Reshaping a minibinder against a Bordetella OmpR/PhoB-type domain

The starting design is an 89-residue minibinder that meets its target, an OmpR/PhoB-type domain-containing protein from Bordetella, with four strands, a loop and a helix. All structures here are computed, and every verdict on binding is a prediction from a modeled interface, not a measurement.

Target sequence, possibly one domain of the full protein: MVAGAAAISGSAGLVRPAPRGQPWRVLYQGWVLVTPTGKRIHLTSTERACFACLLDNPKRELSRAAMRAFMTATNLRSVNVAISRLRKKVQDSGDRLPLHTVHGMGYVFVGDLATQE

Starting binder: QILSNSPSVTESFIFVLDEDREVWIPMRAVRISKKTWRAYMIGDILDKNGKLLQTHESTVDFTPKGNGVTREELEAVAREFYEKIAAQQ

Co-folded model of the target and the binder:
Amino acid sequence: MVAGAAAISGSAGLVRPAPRGQPWRVLYQGWVLVTPTGKRIHLTSTERACFACLLDNPKRELSRAAMRAFMTATNLRSVNVAISRLRKKVQDSGDRLPLHTVHGMGYVFVGDLATQE
Amino acid sequence: QILSNSPSVTESFIFVLDEDREVWIPMRAVRISKKTWRAYMIGDILDKNGKLLQTHESTVDFTPKGNGVTREELEAVAREFYEKIAAQQ
């Protein structure tokens, strides 16, 4: 019995689960982000604060209210720039930072982010 | 399959776009009220070498049939997003 690509020539829309990568992890008290492919990314103080906020929230939301609880006023003003720079840092390592921008709220981390430890 | 009654759940789905491209959709669904969940989705179009060609985002609310959310329900939400992406190509 043979199932070939020609037999599924209308293959558009076929779905499969994504391969399981490792969860995103934060090490060394928040200073290193580990990507699903094992790349290690050093975090700035603002980036570290963002991940501390995400890890404290079971919904993995980085909202304006949560940011105020976890960040200094200086860090809060720079969050959008910091996230933009972090996306580039992660992209240069070969992964994609799964932060969904939520207009009016902040960000949601849609990838698997392991609890600390 | 019922994934969880917890406040959020993650899943990822890959849809074939054509012979050269796939759409990867990582998502987080969060419960926002007793009956309503919100799906935050990223849709990445990759070529067959894994190069990122486009990226899309979507946020949609949905109501699971049971007390939690199933993988099949998350797939259906992701498929709607995929269909919108595919229609733009």

The binder's first strand pairs with the target's backbone between Gly13 and Ala18, while its helix rests against target Gly13 and Val15. Its other strands cover a surface that includes target Arg96, Pro98, His100, Val102, Val108 and Val110. Each design below is made from, and compared with, the best so far, called the reference.

Design 1. V16E/W24E puts two glutamates into the binder. Val16, on the first strand, touches target Ser11, Ala12 and Leu14, and Trp24, on the second, lies against target Pro19. The design ranks higher and becomes the reference, carrying both swaps forward. Glu16 keeps the backbone hydrogen bonds to target Gly13 and Leu14, while Glu24 forms a salt bridge with target Arg96. That charge pair plausibly helps, though neither swap is tested alone.

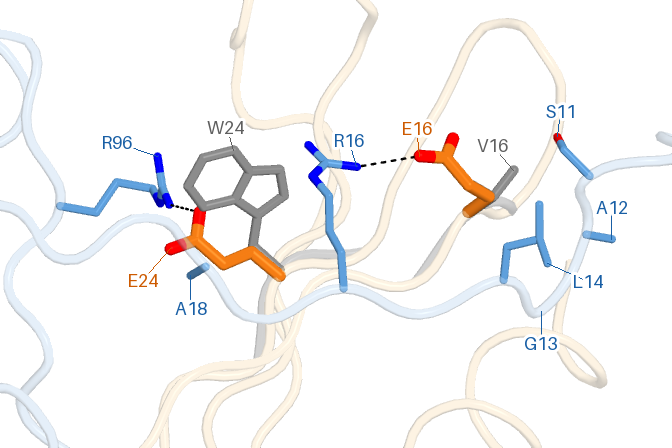
V16E/W24E near target Ser11, Leu14 and Arg96, with old side chains in gray, new ones in orange and target residues in blue. Only one of the repeated predictions is pictured each time, with dashes for its possible hydrogen bonds; only those that persist from model to model count as bonds in the text.

Design 2. Y40V replaces a third-strand tyrosine that lies across target His100, Val102 and Val108. The result is expected to be a much weaker binder. Valine still reaches all three, plus target Val110, but binder Pro26, Leu46 and Glu57 lose interactions. A short, branched side chain probably cannot cover this surface as a broad ring does.

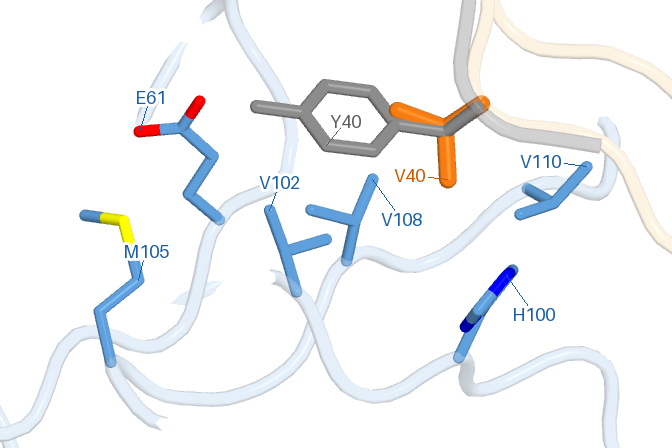
Y40V beside target His100, Val102, Val108 and Val110.

Design 3. Y40L/R71L changes the same tyrosine along with helix residue Arg71, which sits near the like charge of target Arg20. The predicted effect is strongly negative. Leu40 touches target His100 and Val108 but misses Val102, Leu71 has no lasting contact, and hydrogen bonds to target Gly13 disappear. Losing the tyrosine may outweigh any relief from repulsion, although either swap could contribute.

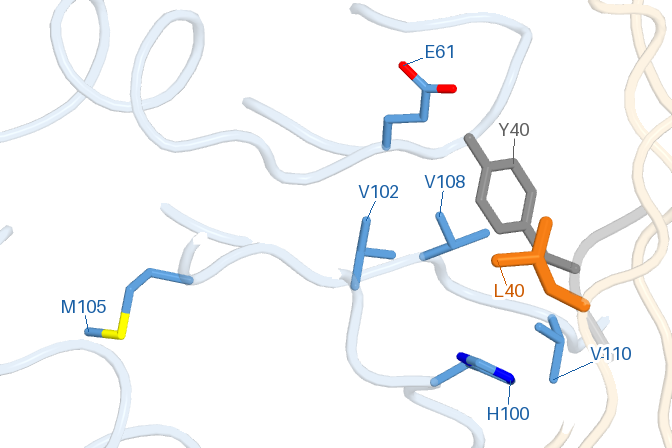
Y40L with target His100, Val102 and Val108.

Design 4. I14D places an acid on the first strand, where Ile14 rests against target Arg16 and Ala18 and pairs with the former's backbone. This design ranks lower. Asp14 keeps only the Ala18 contact and forms no salt bridge with the arginine, while binder Ser12 also loses its backbone bond. Aspartate is generally a poor strand former, which may explain the frayed pairing.

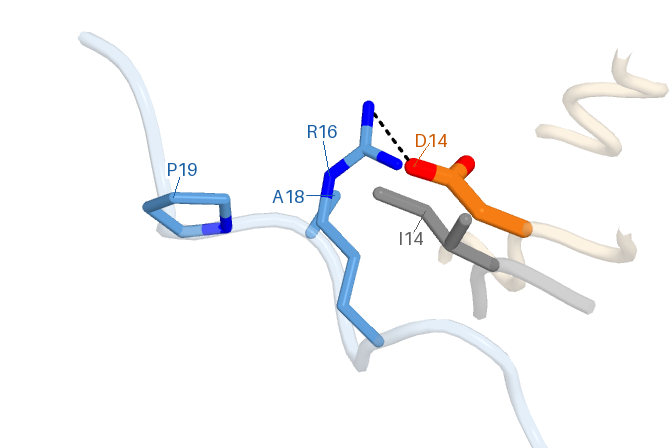
I14D alongside target Arg16, Ala18 and Pro19.

Design 5. Y40V/D44W alters two third-strand residues: the tyrosine over target His100, Val102 and Val108, and an aspartate that forms a salt bridge with target Arg96. The ranking is essentially unchanged, and the reference stays. Val40 touches target His100, Val108 and Val110, Trp44 lies against target Arg96 and Pro98, and binder Ile42 now reaches target Leu99. Since Y40V alone is so costly, the tryptophan appears to compensate. A neutral result can hide opposing effects.

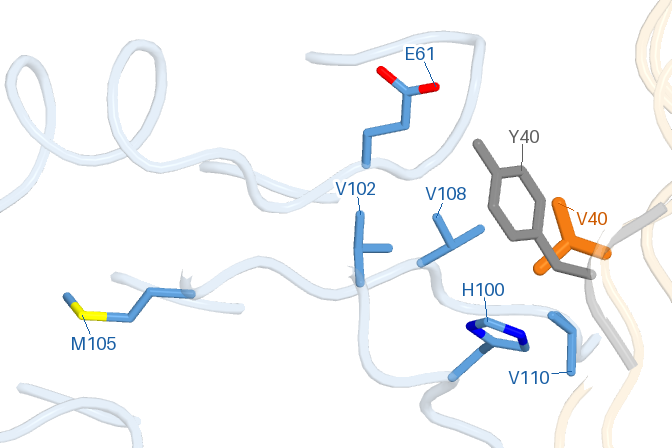
The Y40V half of the pair, with target His100, Val108 and Val110.

Design 6. I14W/L52Q enlarges the isoleucine beside target Arg16 and Ala18, and makes a loop leucine touching target Arg96 polar. A weaker binder is expected. Trp14 keeps its backbone bond but leans on target Ala18 and Pro19, and Gln52 still meets Arg96. Binder Ser12, Phe13 and Glu16 all lose interactions, suggesting that the bulky ring disturbs the first strand, though the loop swap may share the blame.

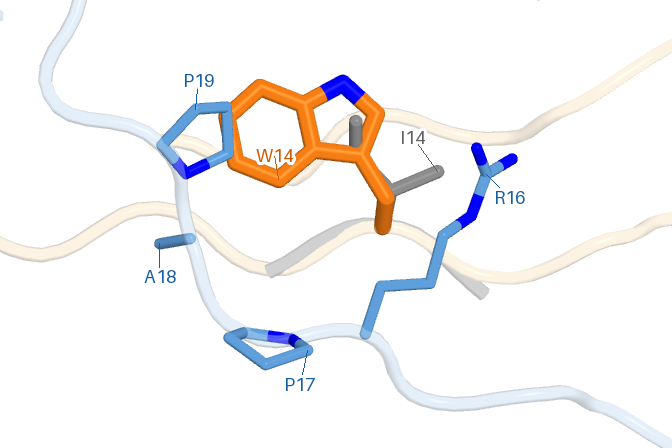
I14W next to target Arg16, Pro17, Ala18 and Pro19.

Design 7. E57A trims a fourth-strand glutamate that touches target His100 and Thr101 and hydrogen bonds to the latter's backbone. The predicted effect is neutral, and the swap is not kept. Alanine retains only the His100 contact, so the hydrogen bond seems to add little, perhaps because water is an equally good partner.

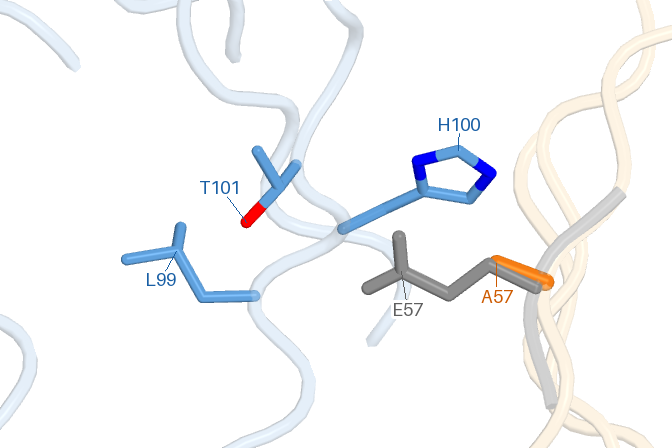
E57A near target Leu99, His100 and Thr101.

Design 8. E24I/Y40F removes the glutamate paired with target Arg96 and the hydroxyl of the tyrosine covering target His100, Val102 and Val108. The pair ranks far lower. Ile24 only grazes target Ala18, whereas Phe40 keeps the tyrosine's partners. The missing salt bridge is the more visible explanation, but a role for the hydroxyl cannot be excluded.

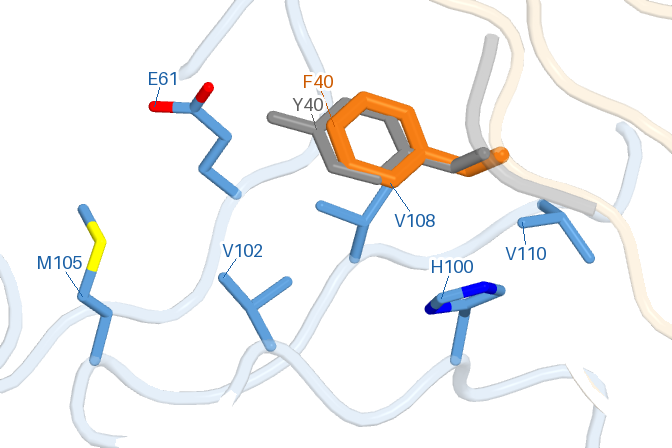
Y40F among target His100, Val102 and Val108.

Design 9. D18T/E24R changes first-strand Asp18, which has no consistent partner, and reverses the charge facing target Arg96. The predicted effect is negative. Thr18 just brushes target Ala7 and Ser9, Arg24 finds no stable contact, and binder Leu46 and Leu52 come away from Arg96. Trading attraction for likely repulsion would account for this, though the swaps are not separated.

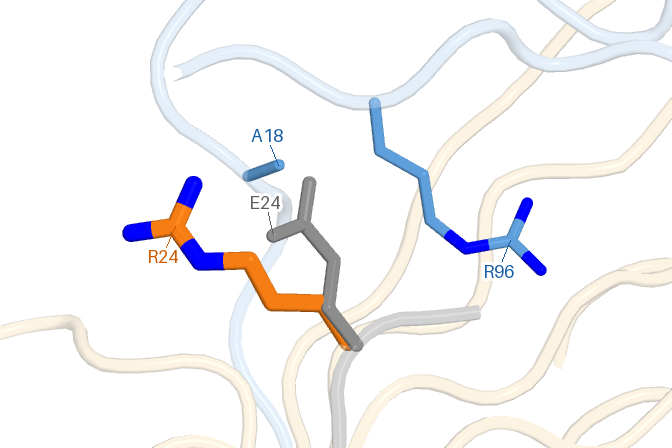
E24R with target Ala18 and Arg96.

Design 10. L17R/I42A replaces a first-strand leucine that skims target Ala12 and a third-strand isoleucine nestled against target Pro98, His100 and Val110. This is expected to be a far weaker binder. Neither new residue holds a contact, and binder Pro26 and Leu46 lose theirs. Alanine probably leaves a gap in the nonpolar packing, while Arg17 may add a cost of its own, since neighboring Glu16 loses a backbone bond.

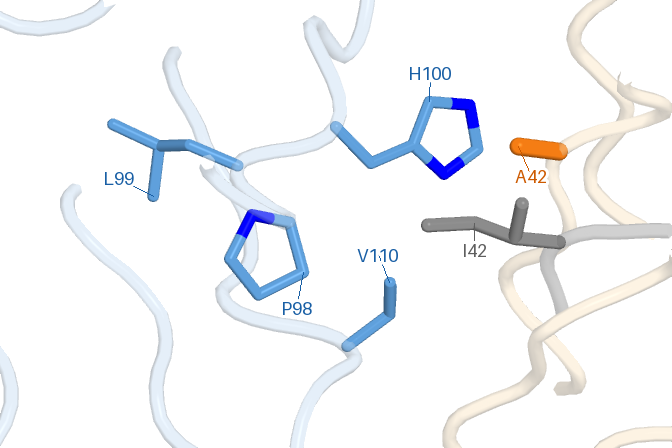
I42A facing target Pro98, Leu99, His100 and Val110.

Design 11. S12T/R71Q alters the first-strand serine paired with the backbone of target Ala18, and the helix arginine near target Arg20. The design ranks about level with the reference and is set aside. Thr12 keeps the backbone bond and adds packing against Ala18, while Gln71 lightly brushes target Pro17. Unless the swaps cancel, neither the extra methyl group nor the removed charge seems to matter much.

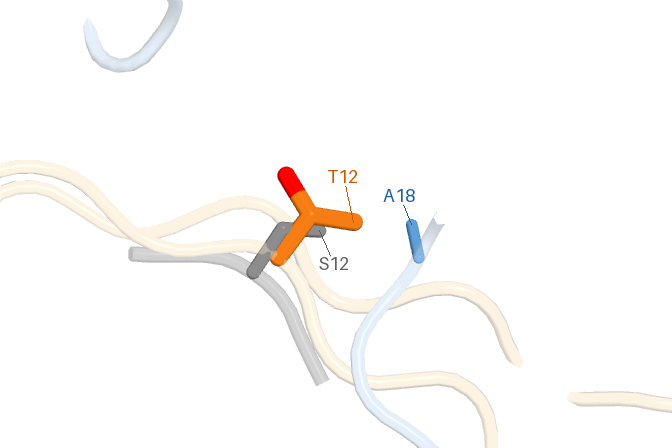
S12T beside target Ala18.

Design 12. Y40G strips away the whole side chain that spans target His100, Val102 and Val108. It ranks far lower. Glycine makes only glancing contact with target His100 and Val110. It likely leaves the patch uncovered, and its flexibility may also loosen the binder's strand.

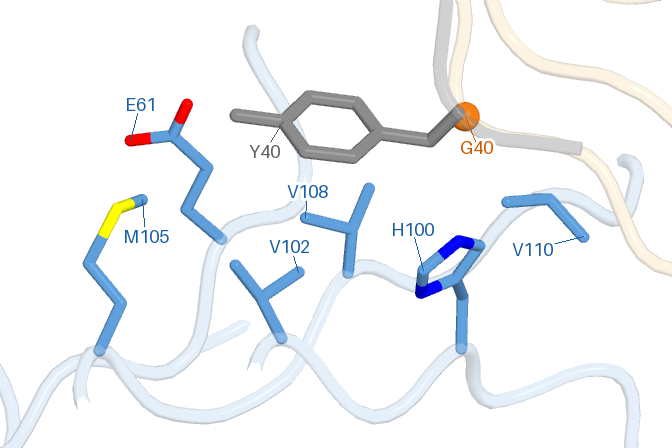
Y40G with target His100, Val102, Val108 and Val110.

Design 13. E22K/E24D changes two second-strand glutamates, which form salt bridges with target Arg16 and Arg96, respectively. The result is expected to be a weaker binder. Asp24 preserves its bridge, but Lys22 has no steady partner, and first-strand contacts with target Leu14 and Arg16 are lost. The charge reversal is the likelier cause, though the shorter acid is not tested alone.

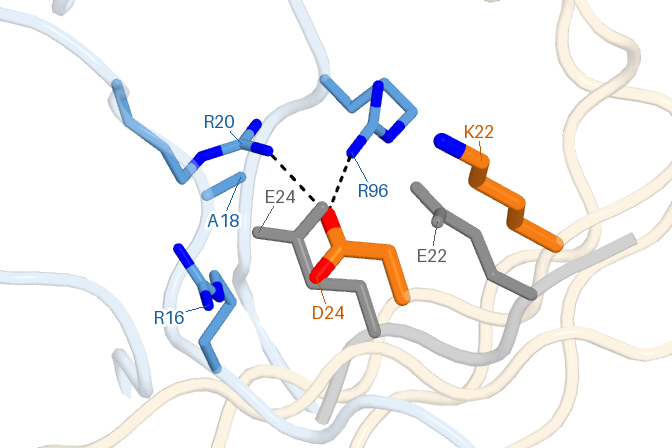
E22K/E24D near target Arg16, Arg20 and Arg96.

Design 14. S58P puts proline in the fourth strand, where the serine's backbone hydrogen bonds to target His100. The predicted effect is large and negative. The variant cannot be placed reliably on the target, so its contacts are unknown. Proline lacks an amide hydrogen and fits poorly within strands, so it may disrupt both that bond and the local fold.

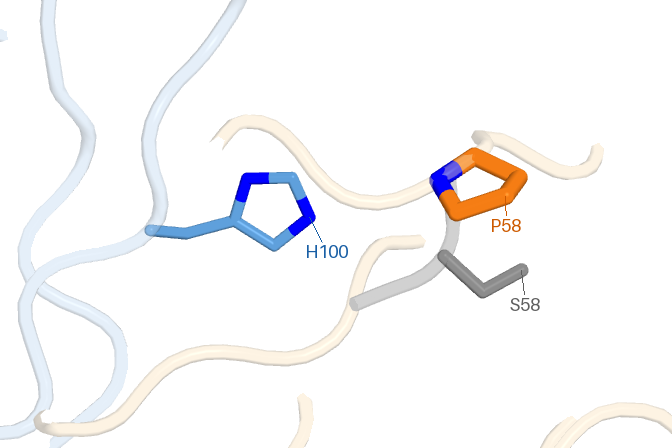
S58P near target His100, with the variant overlaid on the reference's pose.

Design 15. D44W, on its own, replaces the aspartate that pairs with target Arg96. The design ranks higher and becomes the reference. Trp44 lies against target Arg96 and Pro98, and binder Ile42 gains target Leu99, although binder Pro7 loses target Lys59. A broad ring against arginine and proline appears to be worth more here than the salt bridge, perhaps because binder Glu24 still supplies a countercharge.

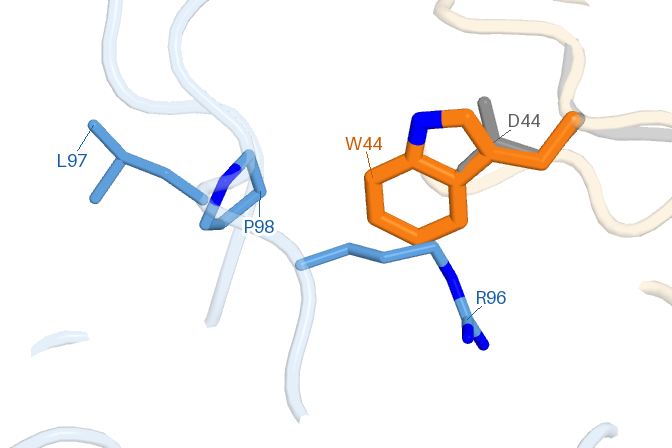
D44W beside target Arg96, Leu97 and Pro98.

Design 16. E16K reverses the charge of the first-strand glutamate that hydrogen bonds to target Ser11 and touches Leu14. No appreciable change is predicted, so Glu16 stays. Lysine still touches Ser11 and keeps the backbone bonds to target Gly13 and Leu14. Backbone pairing seems to matter more than charge here, which points indirectly to W24E as the useful part of design 1.

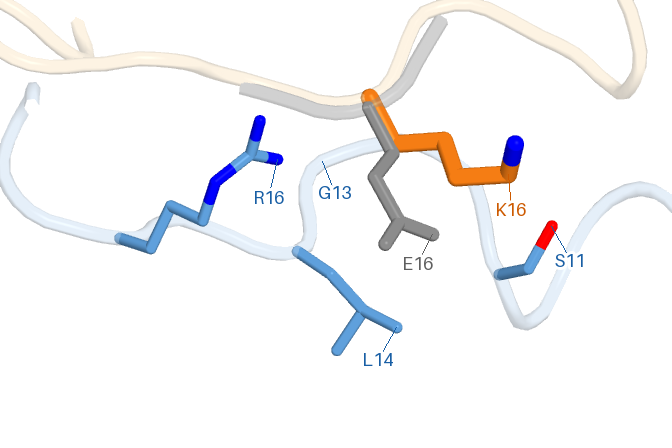
E16K with target Ser11, Gly13, Leu14 and Arg16.

The best overall is design 15, which carries V16E/W24E/D44W. It ranks far higher than the starting design, and its interface is predicted with confidence.

Final binder: QILSNSPSVTESFIFELDEDREVEIPMRAVRISKKTWRAYMIGWILDKNGKLLQTHESTVDFTPKGNGVTREELEAVAREFYEKIAAQQ

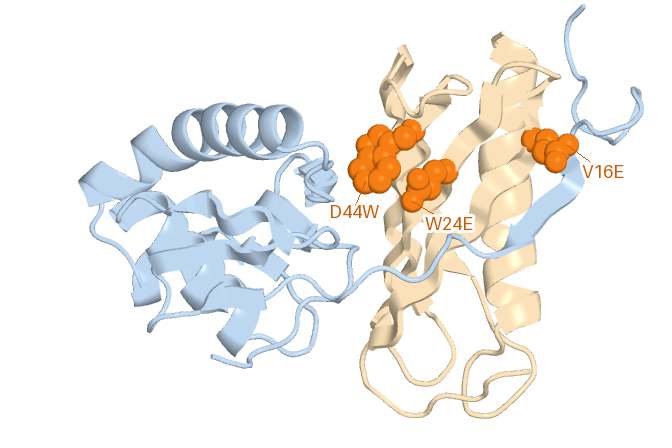
The final complex, with the target in pale blue, the binder in pale orange and the V16E/W24E/D44W side chains as orange spheres.

The predictions favor a binder that combines strand pairing with broad nonpolar packing. Binder positions 12, 14 and 16 hold the target's backbone between Gly13 and Ala18. Isoleucine is the best of the residues tried at 14, while 16 accepts either charge. On the third strand, the favored set is Tyr40 over target His100, Val102 and Val108, Ile42 against target Pro98 and Val110, and Trp44 against target Arg96 and Pro98. Acids are preferred at binder positions 22 and 24, facing target Arg16 and Arg96.

The predictions disfavor aspartate at binder position 14, proline at 58 and small or aliphatic side chains at 40. Paired swaps also caution, less directly, against a bulky ring at 14, alanine at 42, a positive charge at 22 and losing the acid at 24. The side chains at 12, 57 and 71 look more forgiving, but the swaps tried there bring no predicted gain.